# Fitting an antibody to a mixed acidic and nonpolar surface

The DUF3024 domain-containing protein from Alphaproteobacteria posed a problem of mixed chemistry. Its site interleaved acidic side chains, which need water or polar partners, with aromatic and aliphatic ones, which tend to favor burial. An antibody Fv had to accommodate both.

Target sequence: MYDLRMLYDETVARIEAFDDANGGGVGSYKNKGSCHLYLLETEAPIARLKPTGNGDEVRLGYWSHRRKWEDIDDMGGVVMPLDDALEFIANEAIFWTWT

Starting binder: VH: QVQLVQSGAEVKKPGSSVKVSCKASGGTFSVHLLSWVRQAPGQGLEWMGWIIPINGITNYAQKFQGRVIITADESSNTAYMELNSLKSEDTAVYYCAKKEPSFSSSGSGSGYRFKIIWGQGTMVTVSS VL: DIVLTQTPLSLPVSLGDQASISCRSSQSLLGVLGNTLLHWYLQKPGQSPKLLIYKVSDRASGVPDRFSGSGSGTDFTLKISRVEAEDLGVYFCSQDQPTTPTTFGAGTKLELK

All structures and binding outcomes here were computational estimates, and none was measured. H: and L: mark the binder's heavy and light chains, while unprefixed residues belong to the target. Numbering runs sequentially along each chain. The starting binder was the first lead.

## 1. Changes across both chains

This design combined I to V at H:52, F to Y at H:103, G to Y at L:31 and L to R at L:33. H:I52 had contacted A93 and I94, H:F103 lay against M80 and D84, and L:G31 grazed N22. L:L33 sat among F18, D19, V26, A90 and W96.

Against the target, the combination made for a worse predicted binder. H:V52 kept only I94, H:Y103 met V78 and M80, and L:Y31 found no steady partner. L:R33 retained just W96. A charge probably suited that largely nonpolar pocket poorly, although no single change could be blamed.

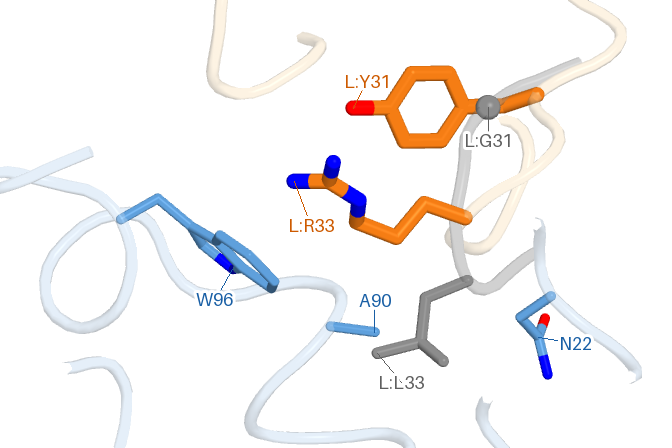
L to R at L:33 and G to Y at L:31 near N22, A90 and W96, with old side chains gray (overlaid on the new pose), new ones orange and target residues blue. Throughout, dashed lines are the polar contacts of just the one model drawn; some don't hold up in repeat predictions, and the text doesn't count them.

## 2. CDR-H1, CDR-H2 and CDR-L1

The changes were L to P at H:33, P to M at H:53, V to P at L:32 and L to F at L:33. H:L33 had touched A93, H:P53 had no stable contact, L:V32 met L39 and W96, and L:L33 occupied its pocket.

The thing to know about this set is that it left the predicted interaction about the same. H:P33 kept A93, H:M53 remained unengaged and L:P32 lost L39. L:F33 gained L37, L86 and I89 but lost W96. Gains and losses may have cancelled.

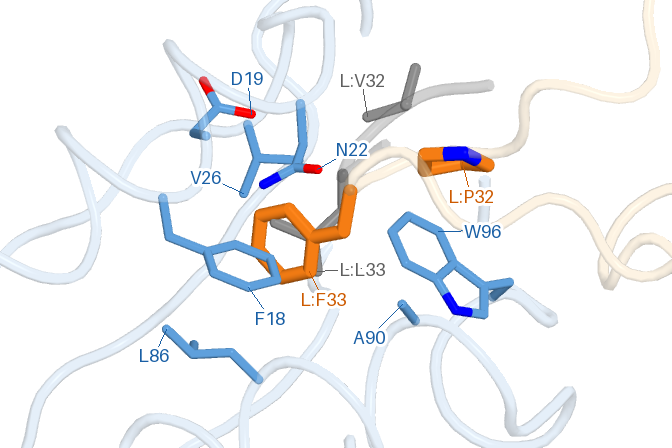
L to F at L:33 and V to P at L:32, with F18, V26, L86 and W96.

## 3. Light position 31

G to A at L:31 added a methyl group where glycine had brushed N22. Our calculations indicated that this was neutral toward complex formation. Alanine also barely reached N22, so it apparently had little to bury.

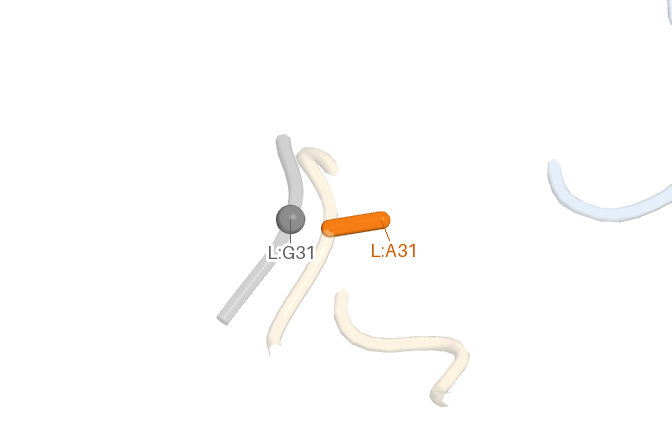
G to A at L:31, with no target residue close enough to draw.

## 4. CDR-H2 and CDR-H3

This design made N to T at H:55, I to R at H:57, F to Y at H:103 and Y to F at H:112. The first three old residues had contacted H65, T97, and M80 with D84, respectively. H:Y112 lay against E87, F88 and N91 and hydrogen-bonded to E92.

Together, the changes hurt predicted binding. H:T55 shifted to I94, H:R57 added W98 and H:Y103 only skimmed M80. H:F112, lacking a hydroxyl, lost the E92 bond, while H:S110 and H:G111 lost theirs to D84. Weaker anchoring of CDR-H3 was a plausible cause.

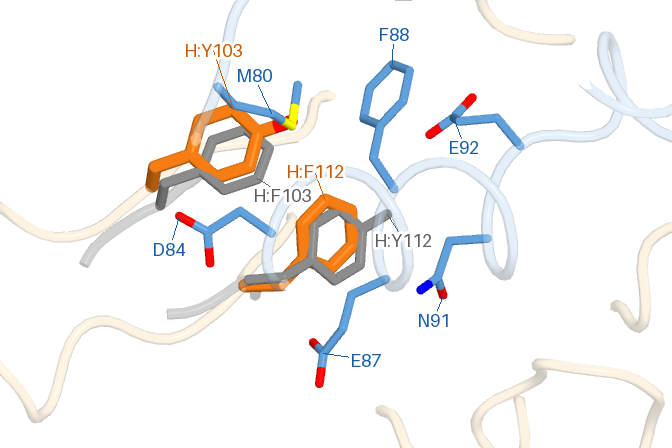
Y to F at H:112 and F to Y at H:103, with M80, D84, F88 and E92.

## 5. Light position 98

P to T at L:98 replaced a CDR-L3 residue resting on W96. The binder bearing it performed like the current lead in the predictions. Threonine kept W96 and added A93, suggesting that either compact side chain could serve.

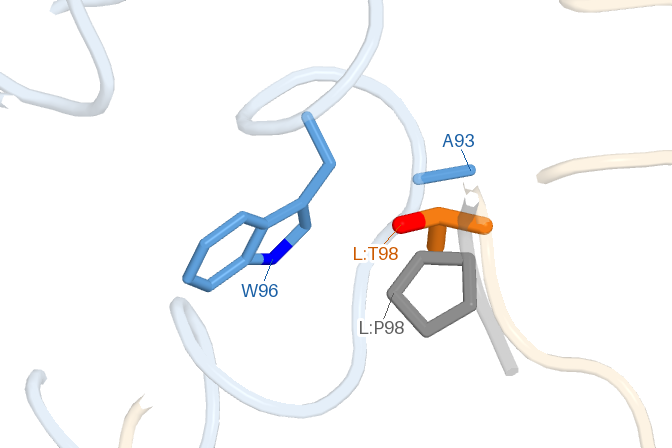
P to T at L:98, beside A93 and W96.

## 6. Heavy position 103

F to L at H:103 removed the ring lying against M80 and D84. My read of the prediction: probably no real difference in affinity. Leucine only brushed M75 and F88, so the ring's contacts seemed dispensable.

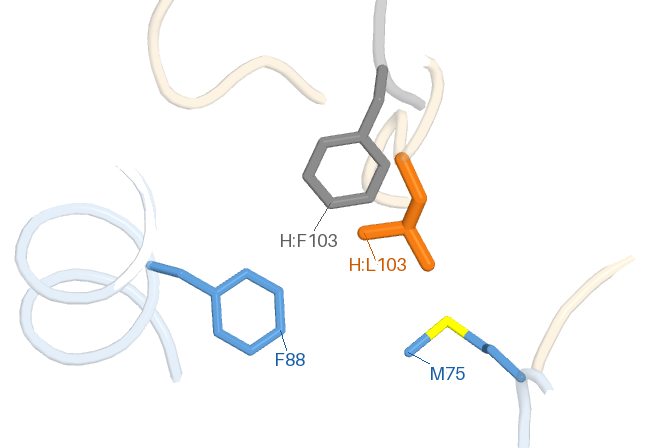
F to L at H:103, near M75 and F88.

## 7. Heavy position 112

Y to A at H:112 truncated the side chain that spanned E87, F88 and N91 and bonded to E92. This made for a worse predicted binder. Alanine held no steady contact, and H:S110 lost its D84 bond. H:F114 picked up F88 and N91 but apparently could not replace the tyrosine.

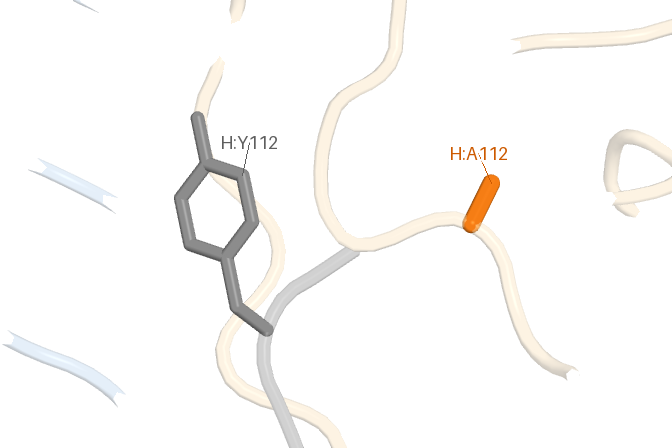
Y to A at H:112, with no target residue within drawing range.

## 8. Light position 55

K to R at L:55 altered the CDR-L2 residue forming a salt bridge with E87. The thing to know is that the computed interaction stayed about as strong. Arginine preserved the bridge, so either positive group seemed adequate.

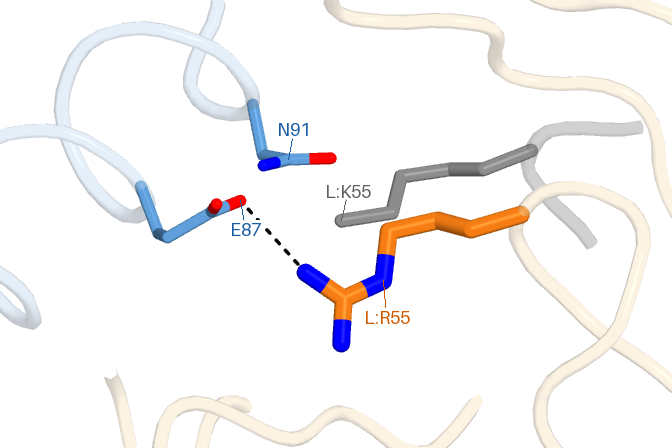
K to R at L:55, with E87 and N91.

## 9. Heavy position 28

T to K at H:28 replaced a CDR-H1 residue touching D74. Our calculations indicated no real effect on complex formation. Lysine made no lasting contact despite the nearby acid. H:S30 and H:H32 hydrogen-bonded to D74 instead, perhaps compensating.

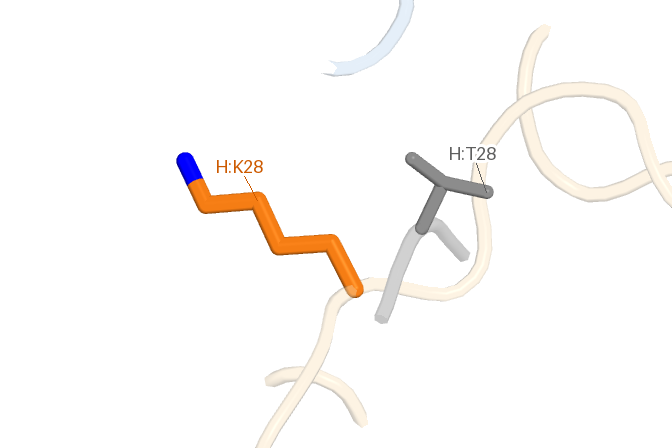
T to K at H:28, with no target residue near enough to show.

## 10. Heavy position 55

N to Y at H:55 enlarged the CDR-H2 residue lying against H65. The change hurt predicted binding. Tyrosine left H65, hydrogen-bonded to Y62 and packed against Y62 and I94. These reasonable-looking contacts did not explain the loss.

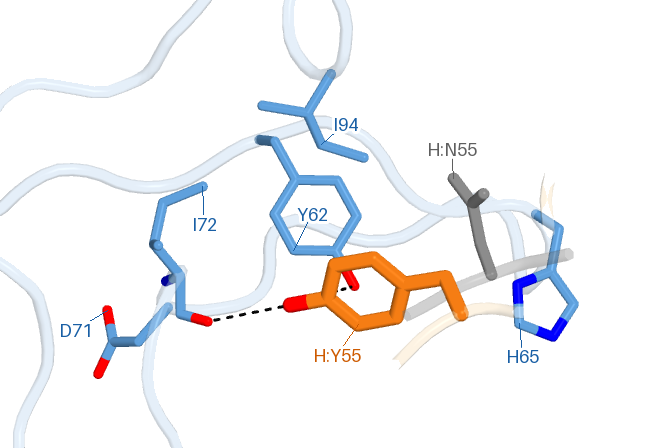
N to Y at H:55, among Y62, H65, I72 and I94.

## 11. Heavy position 110

S to N at H:110 replaced a serine that touched D83 and E87 and bonded to D84. The resulting binder was predicted to perform like the current lead. Asparagine made no steady contact, but a new backbone hydrogen bond from H:Y112 to E87 may have offset that.

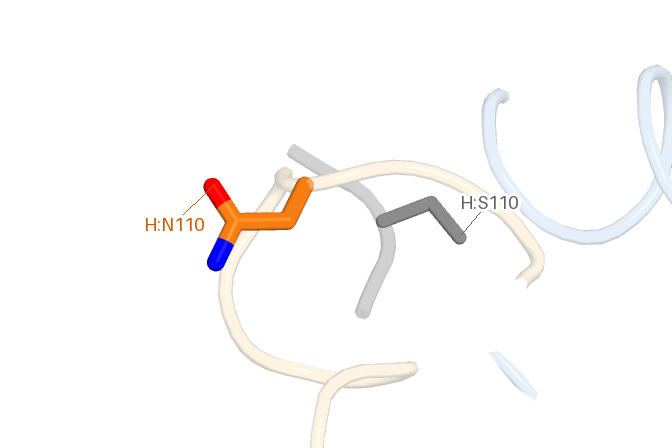
S to N at H:110, with no target residue close enough to appear.

## 12. Heavy position 57

I to L at H:57 moved the branch point of a side chain resting on T97. My read of the calculation: probably unchanged affinity. Leucine kept T97, a contact that seemed tolerant of either shape.

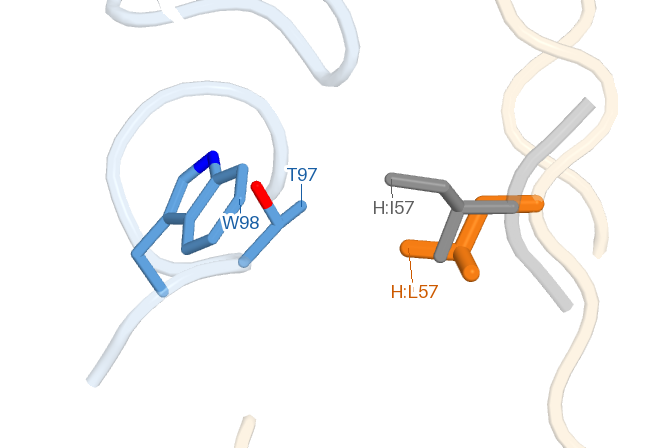
I to L at H:57, beside T97 and W98.

## 13. Light position 33

L to Y at L:33 put a phenol where leucine had met F18, D19, V26, A90 and W96. Against the target, this made for an essentially unchanged binder in the predictions. Tyrosine kept all those partners and added L37. The cost of burying its hydroxyl may have cancelled the extra packing.

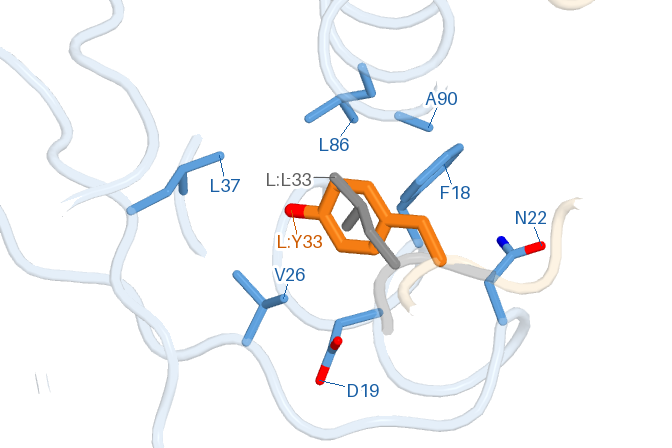
L to Y at L:33, with F18, V26, L37 and A90.

## 14. Light position 33 again

L to F at L:33, now alone, replaced the same pocket leucine. The thing to know about this change is that it strengthened the predicted interaction, and the design became the current lead.

Phenylalanine retained every leucine contact and added L37, L86 and I89, the last two of which tyrosine had missed. A ring without a hydroxyl probably settled deeper into the nonpolar pocket. In design 2, the accompanying changes had presumably masked this benefit.

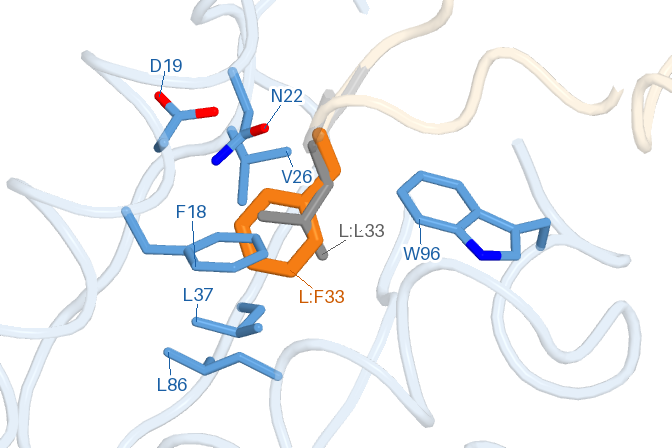
L to F at L:33, with F18, V26, L37, L86 and W96.

## 15. Light position 35

N to G at L:35 removed a side chain that, in the new lead, only grazed A90 and W96. Our calculations indicated that this was neutral toward complex formation, and it was not kept. L:G35 formed a backbone hydrogen bond with N22 while L:G34 lost its own, apparently an even exchange.

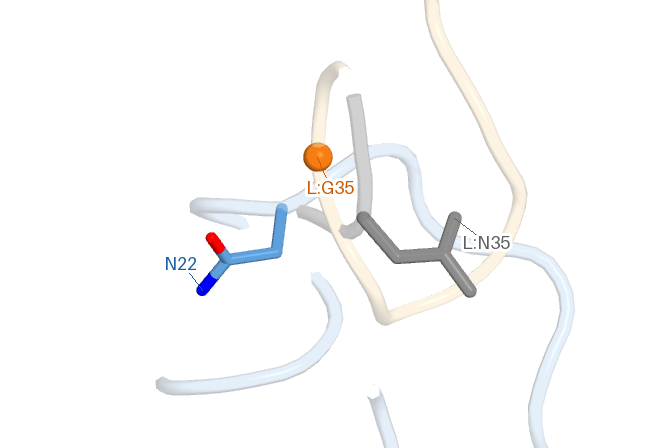
N to G at L:35, near N22.

## 16. Heavy position 33

L to A at H:33 shortened the CDR-H1 side chain touching A93. The change helped predicted binding and joined L:F33 in the current lead. Alanine scarcely reached A93, and H:F103 and H:S110 lost contacts with F88 and E87, respectively. Relief of crowding was possible, but the contacts did not account for the gain.

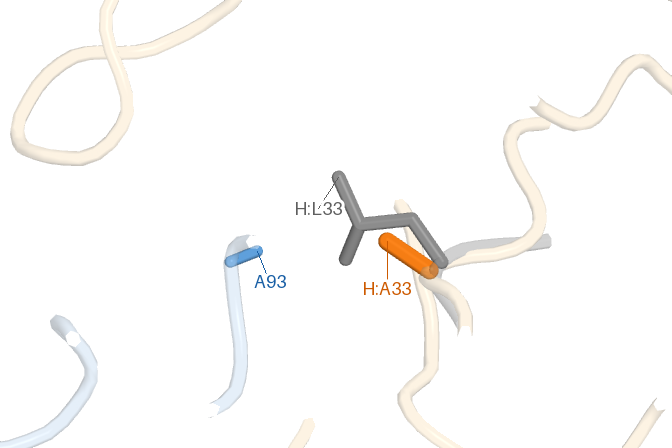
L to A at H:33, opposite A93.

## 17. CDR-H2, CDR-L1 and CDR-L3

This design combined I to L at H:54, N to D at H:55, N to G at L:35 and T to I at L:102. H:I54 had contacted Y62, H:N55 brushed H65 and I94, L:N35 grazed A90, and L:T102 had no steady partner.

The binder bearing these changes outperformed the current lead in the predictions, and all were kept. H:L54 spread across Y62, I72 and I94. H:D55 packed against Y62, S64 and H65 and hydrogen-bonded to both the side chain and backbone of H65. L:G35 again took over the N22 bond, while L:I102 stayed unengaged.

The CDR-H2 pair was the likeliest source of the gain, though neither change was tested alone. A short carboxylate may have suited the H65 loop in a way that tyrosine had not.

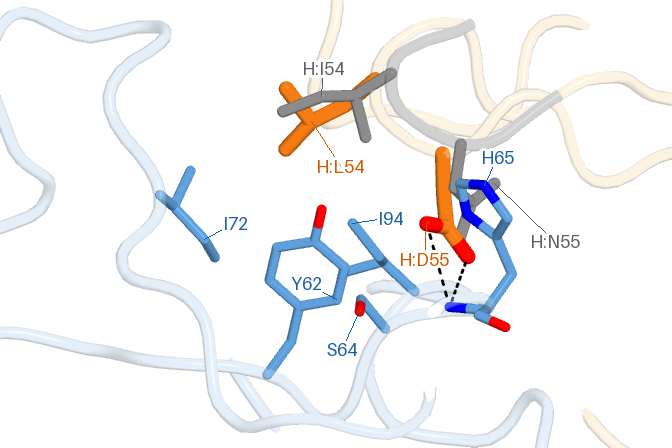
N to D at H:55 and I to L at H:54, with Y62, S64, H65, I72 and I94.

## What the predictions favored

Design 17 was the best overall, with a confidently modelled interface and far better predicted binding than the start. It carried H:A33, H:L54, H:D55, L:F33, L:G35 and L:I102.

Final binder: VH: QVQLVQSGAEVKKPGSSVKVSCKASGGTFSVHALSWVRQAPGQGLEWMGWIIPLDGITNYAQKFQGRVIITADESSNTAYMELNSLKSEDTAVYYCAKKEPSFSSSGSGSGYRFKIIWGQGTMVTVSS VL: DIVLTQTPLSLPVSLGDQASISCRSSQSLLGVFGGTLLHWYLQKPGQSPKLLIYKVSDRASGVPDRFSGSGSGTDFTLKISRVEAEDLGVYFCSQDQPTTPITFGAGTKLELK

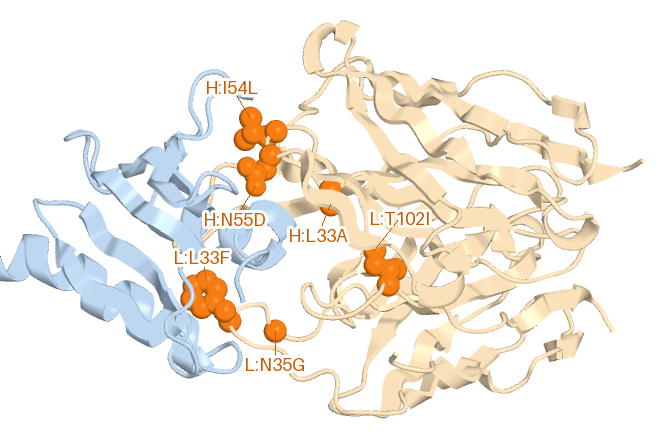
The final complex, with the target pale blue, the binder pale orange and changed side chains as orange spheres.

The predictions favored a nonpolar ring at L:33, filling the pocket lined by F18, V26, L37, L86, I89, A90 and W96. They also favored keeping tyrosine at H:112 across E87, F88 and N91, and a small residue at H:33 opposite A93. With less certainty, they supported leucine at H:54 against Y62, I72 and I94, paired with aspartate at H:55 beside H65. Either lysine or arginine at L:55 served E87, although removing that charge was never tested.

The changes to avoid were truncation of H:112, tyrosine at H:55 and probably arginine at L:33, where even a hydroxyl forfeited the ring's predicted advantage.